Changes to an antibody Fv against an archaeal riboflavin kinase

The target was riboflavin kinase from Staphylothermus marinus. The site was a hydrophobic patch of helix, strand and loop residues, bordered by lysines and a proline-rich, basic loop.

Target sequence: MPIKLKGKIVSGLGVGAKYVQLYRGVFNKYLGIDPYPGTLNIDIGQDFFIYTKKLKAKIIPPPRKGLGCVLAYPGILMGIKIYVIKPCITNHGRNILEIISDKNLRKTLNLKDNDIVEIIIYDEEDYSYI

Starting antibody: VH: QVQLVQSGAEVKKPGSSVKVSCKASGGSFSNYFIHWVRQAPGQGLEWMGIILPLYDTTYYNQRFKGRVTITADESTSTAYMELSSLRSEDTAVYYCARDSDPGKLDGRLDVWGQGTLVTVSS VL: DIVMTQTPLSLSVTPGQPASISCRSSQSLLDDGGDSRLHWYLQKPGQSPQLLIYEASNRASGVPDRFSGSGSGTDFTLKISRVEAEDVGVYYCMQVLDFPHTFGQGTKLEIK

Predicted complex (target, then binder):
Amino acid sequence: MPIKLKGKIVSGLGVGAKYVQLYRGVFNKYLGIDPYPGTLNIDIGQDFFIYTKKLKAKIIPPPRKGLGCVLAYPGILMGIKIYVIKPCITNHGRNILEIISDKNLRKTLNLKDNDIVEIIIYDEEDYSYI
Amino acid sequence: QVQLVQSGAEVKKPGSSVKVSCKASGGSFSNYFIHWVRQAPGQGLEWMGIILPLYDTTYYNQRFKGRVTITADESTSTAYMELSSLRSEDTAVYYCARDSDPGKLDGRLDVWGQGTLVTVSS
Amino acid sequence: DIVMTQTPLSLSVTPGQPASISCRSSQSLLDDGGDSRLHWYLQKPGQSPQLLIYEASNRASGVPDRFSGSGSGTDFTLKISRVEAEDVGVYYCMQVLDFPHTFGQGTKLEIK
């Protein structure tokens, strides 16, 4: 079942552009996108872990030795297809979601820090119908 | 030392389903990938799919075309593999195996269950 | 799917003599860091598989020095410098670069 989450746009928590570039090949192969080199970060005010048991993520194998796999949760932000990405390692419990897209979401949607947005997150089965 | 103990052998009719359990003891469960691998009599190994119990996230070999379902119960440290619409060619030993490092998905399967024979007889 | 081809499929060896098993993949197993995503397993008679070599050339814990792995990309070799009676069983290579993970057909090693 899809999940709707509201959150506040924030900056400064991840190394988004370098991370996305490092995983660009596997994101392309497994998600079918050529990602914009950066993440949109959203503070949802609660631990995303409470939702992960209800969602079916895509598992993205590590691009090389020493890197972890990534879970990708398909979703929509203001009509644009997105993925919420999480590392497979147990370091979770964070209220900051990192979002990737083939678009520069800030510029495309005119988004700024502290804006409130709503995202819809699907399980893999539901997303294939869209 | 981590051990994986699987449920006992089963005899099934074509068209039915089987659910094999894989209980982990002596170590962590939730943050390790559990793989399922089968071996038909006299044949090689065939990879079926995986689960990461912490997130309940799975990937299935498309060869099984939605007939396989892998689940986990963190409270009992047990993974399950269910194979539906059984055919005679599904007669095999079914193994569970744990990936070597938490959250890494290295495919280094250093701990294996003892195997579960499933016989599908017409 | 990545196809893994092992040769020979059967091997009969006098104790103390070397053995060599080849594994070839249908496409490169190199990851972005230049490591080959290939592992070797031994399944002794009546037992579950056990890990021997990971990432083409690294021995797993407890594996004797007589076992070695080599190769990169598409061509890999497992060598046993001096075969012992406990080495009998079926040897499998496994690629873990891509889903689905796939095994070679296996190589049965026997003592003659």

All structures and outcomes here came from prediction, and none was measured. Numbering is sequential along each chain and follows no antibody scheme.

The first trial put tyrosine in place of light-chain Asp98, in CDR-L3, and predicted affinity was lower than for the starting design. The aspartate had made a salt bridge with target Lys29 and a hydrogen bond to target Tyr30. Tyrosine merely lay against the lysine, apparently a poor exchange for those polar bonds.

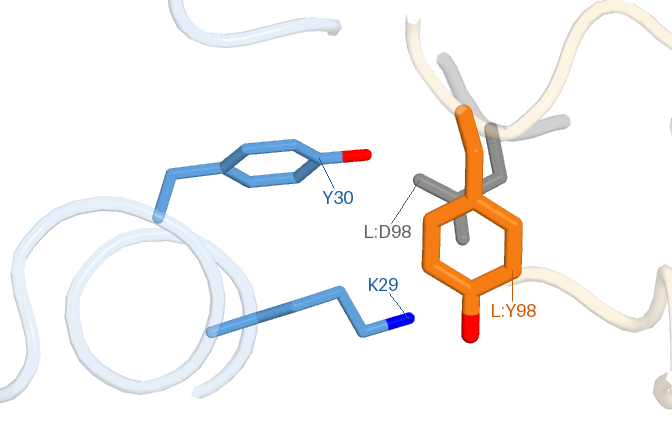
Tyrosine (orange) in place of light-chain Asp98 (gray), with target Lys29 and Tyr30 in blue. Each close-up shows one of several predicted models, with close polar atoms joined by dashes; some don't hold up in repeat predictions, and the text doesn't count them.

Tryptophan in place of heavy-chain Tyr55, in CDR-H2, was computed to be unfavorable. It kept the tyrosine's contacts with target Phe49, Thr52 and Leu71 and reached on to Lys86 and Asn91. However, heavy-chain Pro53 lost its backbone hydrogen bond to target Lys53, and both CDR3 loops lost some packing, so the larger ring may have shifted the fit.

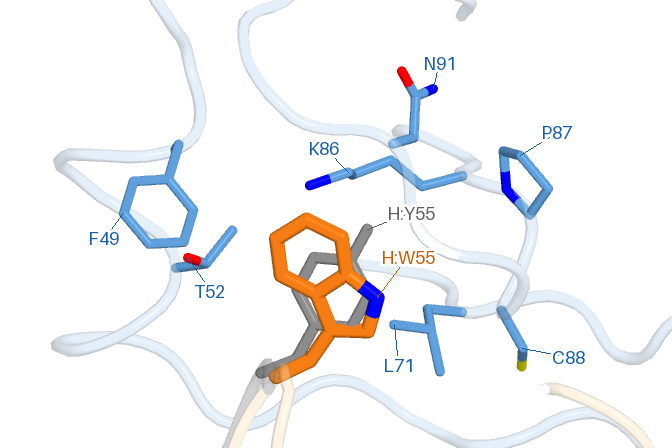
Tryptophan in place of heavy-chain Tyr55, with target Phe49, Thr52, Leu71, Lys86 and Asn91.

Valine in place of light-chain Arg37, in CDR-L1, lowered predicted affinity. Arginine had only grazed target Pro62, and valine found no lasting partner. The cost may have been indirect: light-chain Asp35 and Glu55 stopped packing against target Lys65, although Asp35 gained a salt bridge to it.

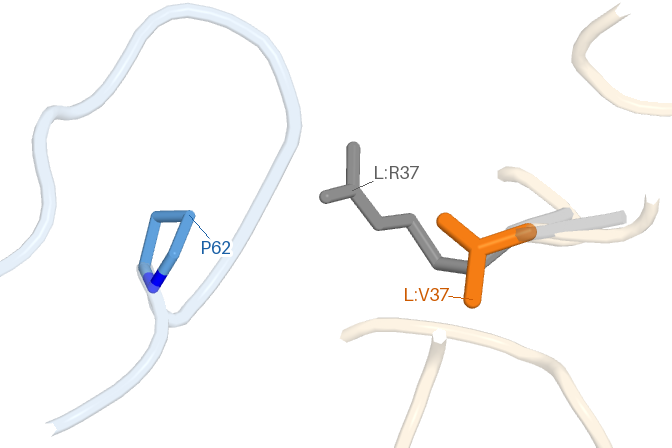
Valine in place of light-chain Arg37, with target Pro62.

The next trial combined phenylalanine in place of heavy-chain Leu105 with methionine in place of light-chain Phe99, and predicted affinity was probably lower. Both CDR3 positions still met target Pro61, but the first lost target Cys69 and the second target Ile59. Poorer coverage of the hydrophobic patch was a plausible cause, though neither change was tested alone.

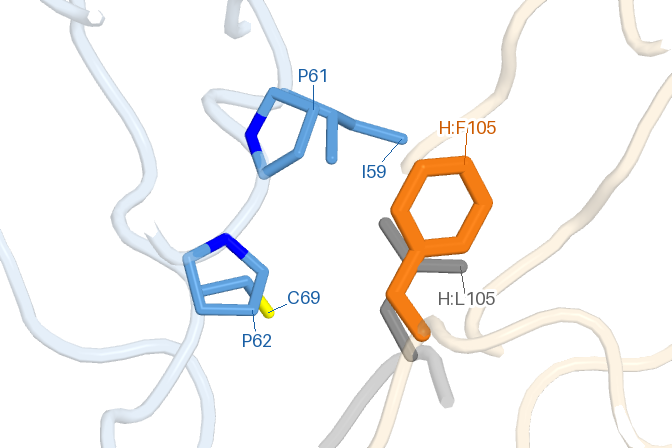
Phenylalanine in place of heavy-chain Leu105, with target Ile59, Pro61, Pro62 and Cys69.

Glutamine in place of light-chain Gly33, in CDR-L1, was computed to be strongly unfavorable. Glycine had brushed target Pro63 and Arg64. The new complex could not be modelled reliably, leaving no contacts to compare. Perhaps the loop needed glycine's backbone freedom, or had no room for a side chain.

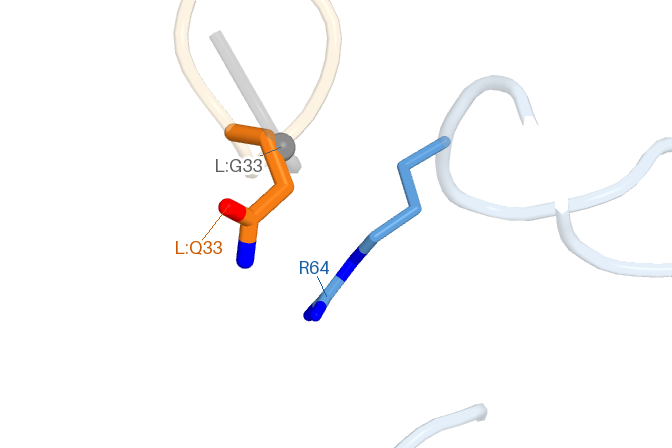
Glutamine in place of light-chain Gly33, with target Arg64.

Aspartate in place of heavy-chain Asn31, together with leucine in place of light-chain Phe99, gave higher predicted affinity, and this replaced the starting antibody as the best design so far. In CDR-H1, asparagine had just reached target Thr90, while aspartate had no stable contact. Leucine kept the phenylalanine's packing against target Ile59 but lost Pro61. These contacts did not explain the gain, and the credit belonged to the pair.

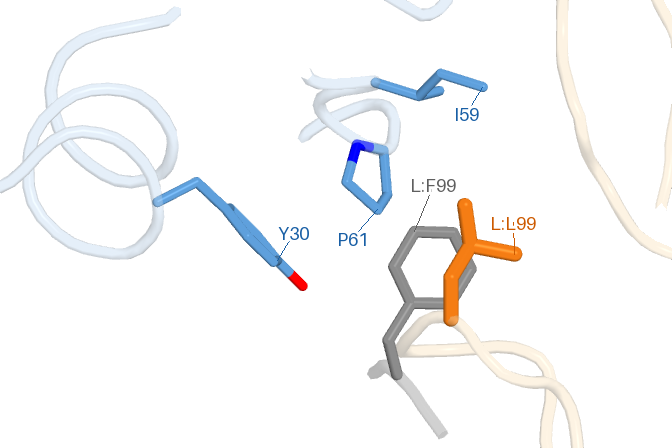
Leucine in place of light-chain Phe99, with target Tyr30, Ile59 and Pro61.

On that background, leucine in place of heavy-chain Tyr55 was computed to be unfavorable. It stayed against target Phe49 but traded Leu71 for Cys88. Elsewhere, heavy-chain Asp56 gained a salt bridge to target Lys53, while light-chain Asp98 lost its own to target Lys29. Leucine seemed too short to span the surface that tyrosine had covered.

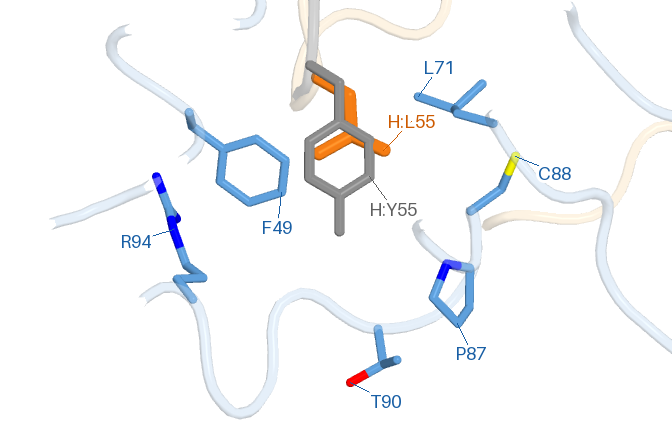
Leucine in place of heavy-chain Tyr55, with target Phe49, Leu71 and Cys88.

Valine in place of heavy-chain Thr57, in CDR-H2, left predicted affinity essentially unchanged and was not kept. Both residues rested on target Ile59 and Leu71. Valine has nearly threonine's shape, with a methyl for the hydroxyl, which suggested that the hydroxyl mattered little.

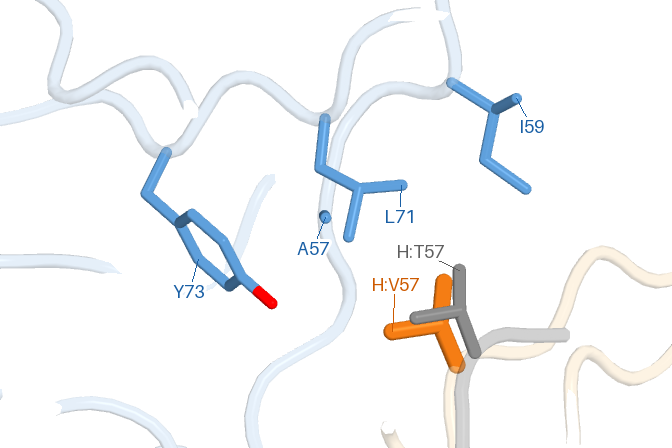
Valine in place of heavy-chain Thr57, with target Ala57, Ile59, Leu71 and Tyr73.

With asparagine in place of light-chain Asp32 and glutamate in place of light-chain Asp35, predicted affinity was lower. Asparagine preserved the packing and backbone hydrogen bond with target Pro63 and added contact with Arg64, while glutamate still lay along target Lys65. Removing a negative charge beside this basic loop may have hurt, but so may lengthening the other acid.

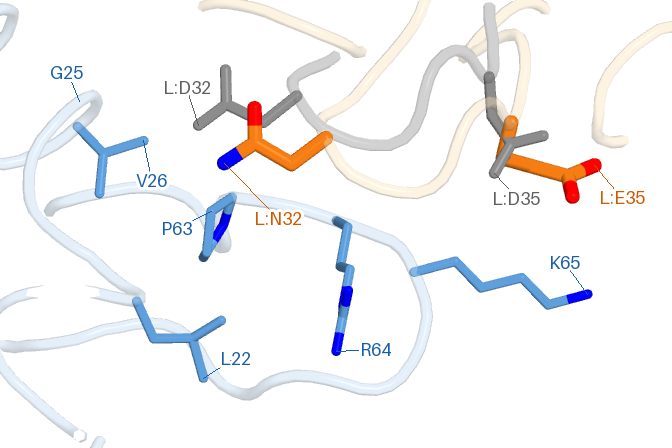
Asparagine and glutamate in place of light-chain Asp32 and Asp35, with target Pro63, Arg64 and Lys65.

Valine in place of light-chain Asp32, on its own, was computed to be unfavorable. It too held target Pro63 and added Arg64, but CDR-L3 lost a hydrogen bond to target Tyr30 and its packing against Ile59. Both replacements here were uncharged, consistent with the acid being worth more than extra contact.

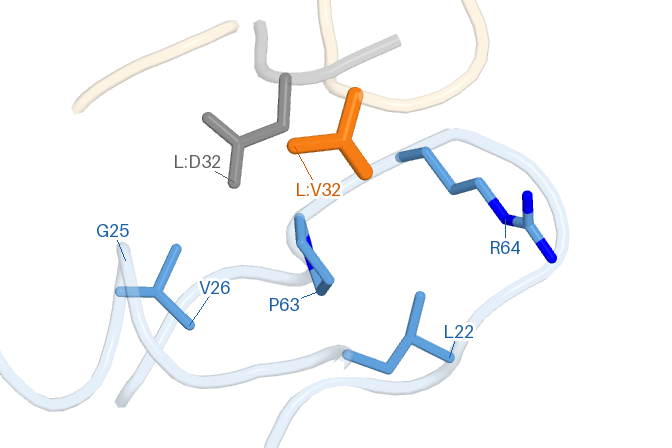
Valine in place of light-chain Asp32, with target Leu22, Pro63 and Arg64.

Isoleucine in place of heavy-chain Gly103, in CDR-H3, gave lower predicted affinity. Glycine had formed a backbone-to-backbone hydrogen bond with target Cys69, which isoleucine gave up while packing against target Cys88 and Ile89. The branched side chain may have kept the two backbones apart.

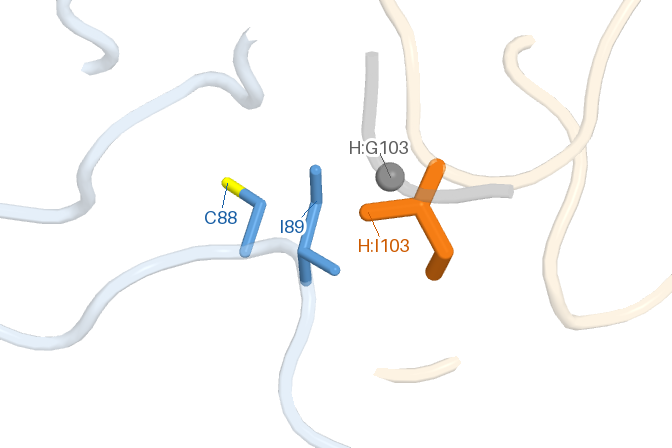
Isoleucine in place of heavy-chain Gly103, with target Cys88 and Ile89.

Tyrosine in place of heavy-chain Phe33, combined with methionine in place of heavy-chain Tyr55, made predicted affinity much lower. The new tyrosine, in CDR-H1, retained target Cys69 and added Cys88, and methionine retained target Phe49 and Leu71, so the contacts gave no explanation. Burying a hydroxyl or swapping a rigid ring for a flexible chain could each have been costly.

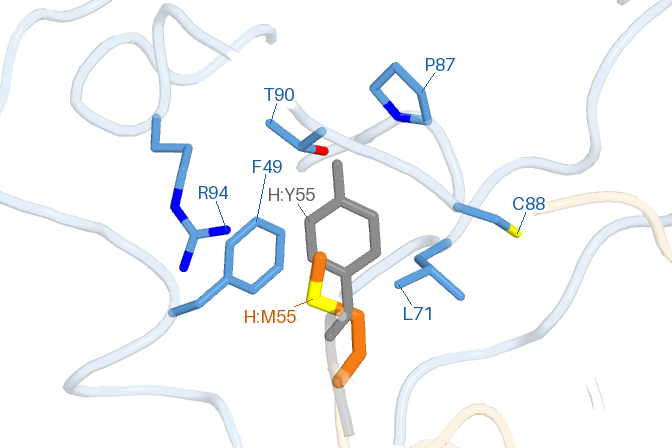
Methionine in place of heavy-chain Tyr55, with target Phe49, Leu71 and Cys88.

Alanine in place of heavy-chain Thr57 was computed to be strongly favorable and joined the best design so far. Alanine still touched target Ile59 and Leu71, while heavy-chain Ile50 now reached target Ile59 and light-chain Leu99 reached target Pro61. Since valine had made no real difference, size seemed more important than polarity: removing the branch probably let the neighboring surfaces settle closer.

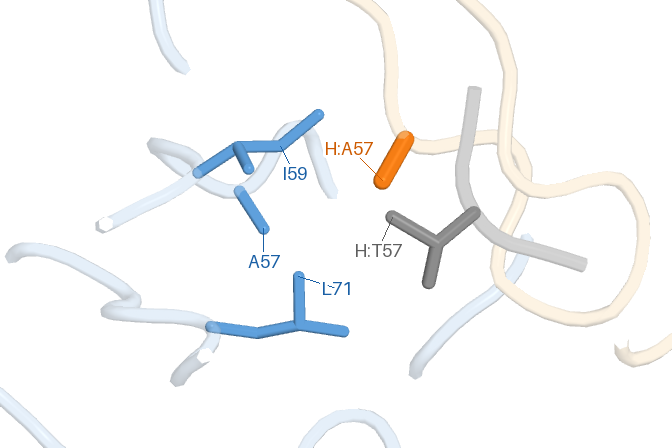
Alanine in place of heavy-chain Thr57, with target Ala57, Ile59 and Leu71.

With isoleucine in place of heavy-chain Phe33, predicted affinity was about the same, and phenylalanine stayed. The ring had by now covered target Ile59, Cys69 and Cys88, whereas isoleucine scarcely reached Cys69. New packing of heavy-chain Leu52 against target Leu71, and of heavy-chain Leu54 against target His92, may have compensated.

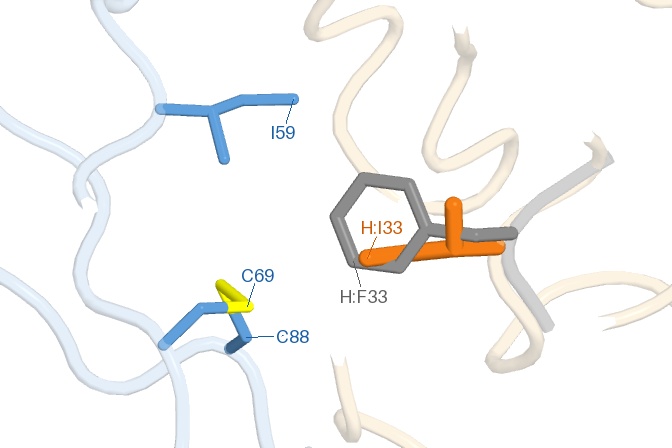
Isoleucine in place of heavy-chain Phe33, with target Ile59, Cys69 and Cys88.

Valine in place of light-chain Ala56, in CDR-L2, gave slightly higher predicted affinity and was kept. Neither residue made sustained contact with the target, so the small gain had no evident cause at the interface.

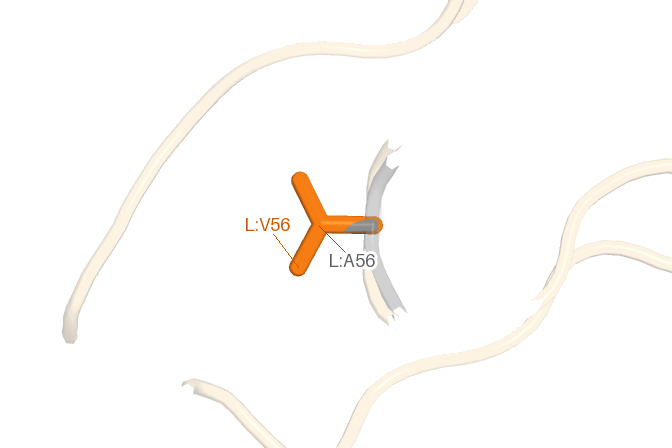
Valine in place of light-chain Ala56, with no target residue near enough to draw.

The best design overall carried heavy-chain Asp31 and Ala57 and light-chain Val56 and Leu99. Its predicted affinity was much higher than at the start, and its interface was modelled with confidence.

Final antibody: VH: QVQLVQSGAEVKKPGSSVKVSCKASGGSFSDYFIHWVRQAPGQGLEWMGIILPLYDATYYNQRFKGRVTITADESTSTAYMELSSLRSEDTAVYYCARDSDPGKLDGRLDVWGQGTLVTVSS VL: DIVMTQTPLSLSVTPGQPASISCRSSQSLLDDGGDSRLHWYLQKPGQSPQLLIYEVSNRASGVPDRFSGSGSGTDFTLKISRVEAEDVGVYYCMQVLDLPHTFGQGTKLEIK

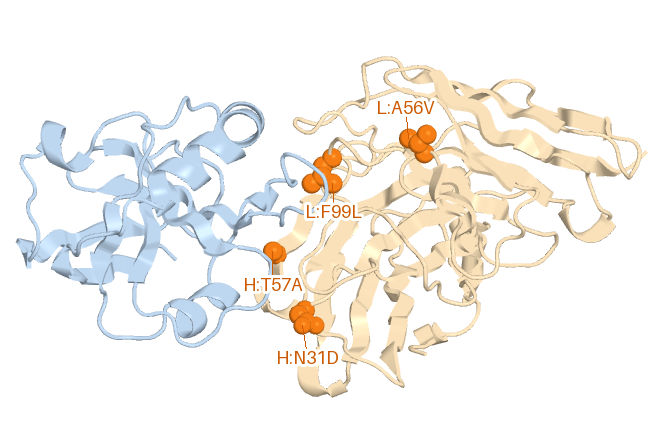
The final complex, with the target pale blue, the antibody pale orange and the changed side chains as orange spheres.

Taken together, the predictions favored a close hydrophobic fit at the center of the site. The clearest preference was for a small side chain, alanine, at heavy-chain position 57, against target Ile59 and Leu71. Heavy-chain Tyr55 suited target Phe49, Thr52 and Leu71 better than tryptophan or leucine did. Heavy-chain Phe33, Ile50, Leu52 and Leu105 and light-chain Leu99 between them covered target Ile59, Pro61, Cys69 and Cys88, with isoleucine tolerated in place of Phe33.

At the rim, the predictions favored acids facing lysines: light-chain Asp98 with target Lys29, light-chain Asp35 and Glu55 with target Lys65, and the heavy-chain framework residue Glu74 with target Lys53, although neither glutamate was varied. They argued against removing the charge of light-chain Asp32 or Asp98, shortening light-chain Arg37 to valine, or adding bulk at light-chain Gly33 or heavy-chain Gly103.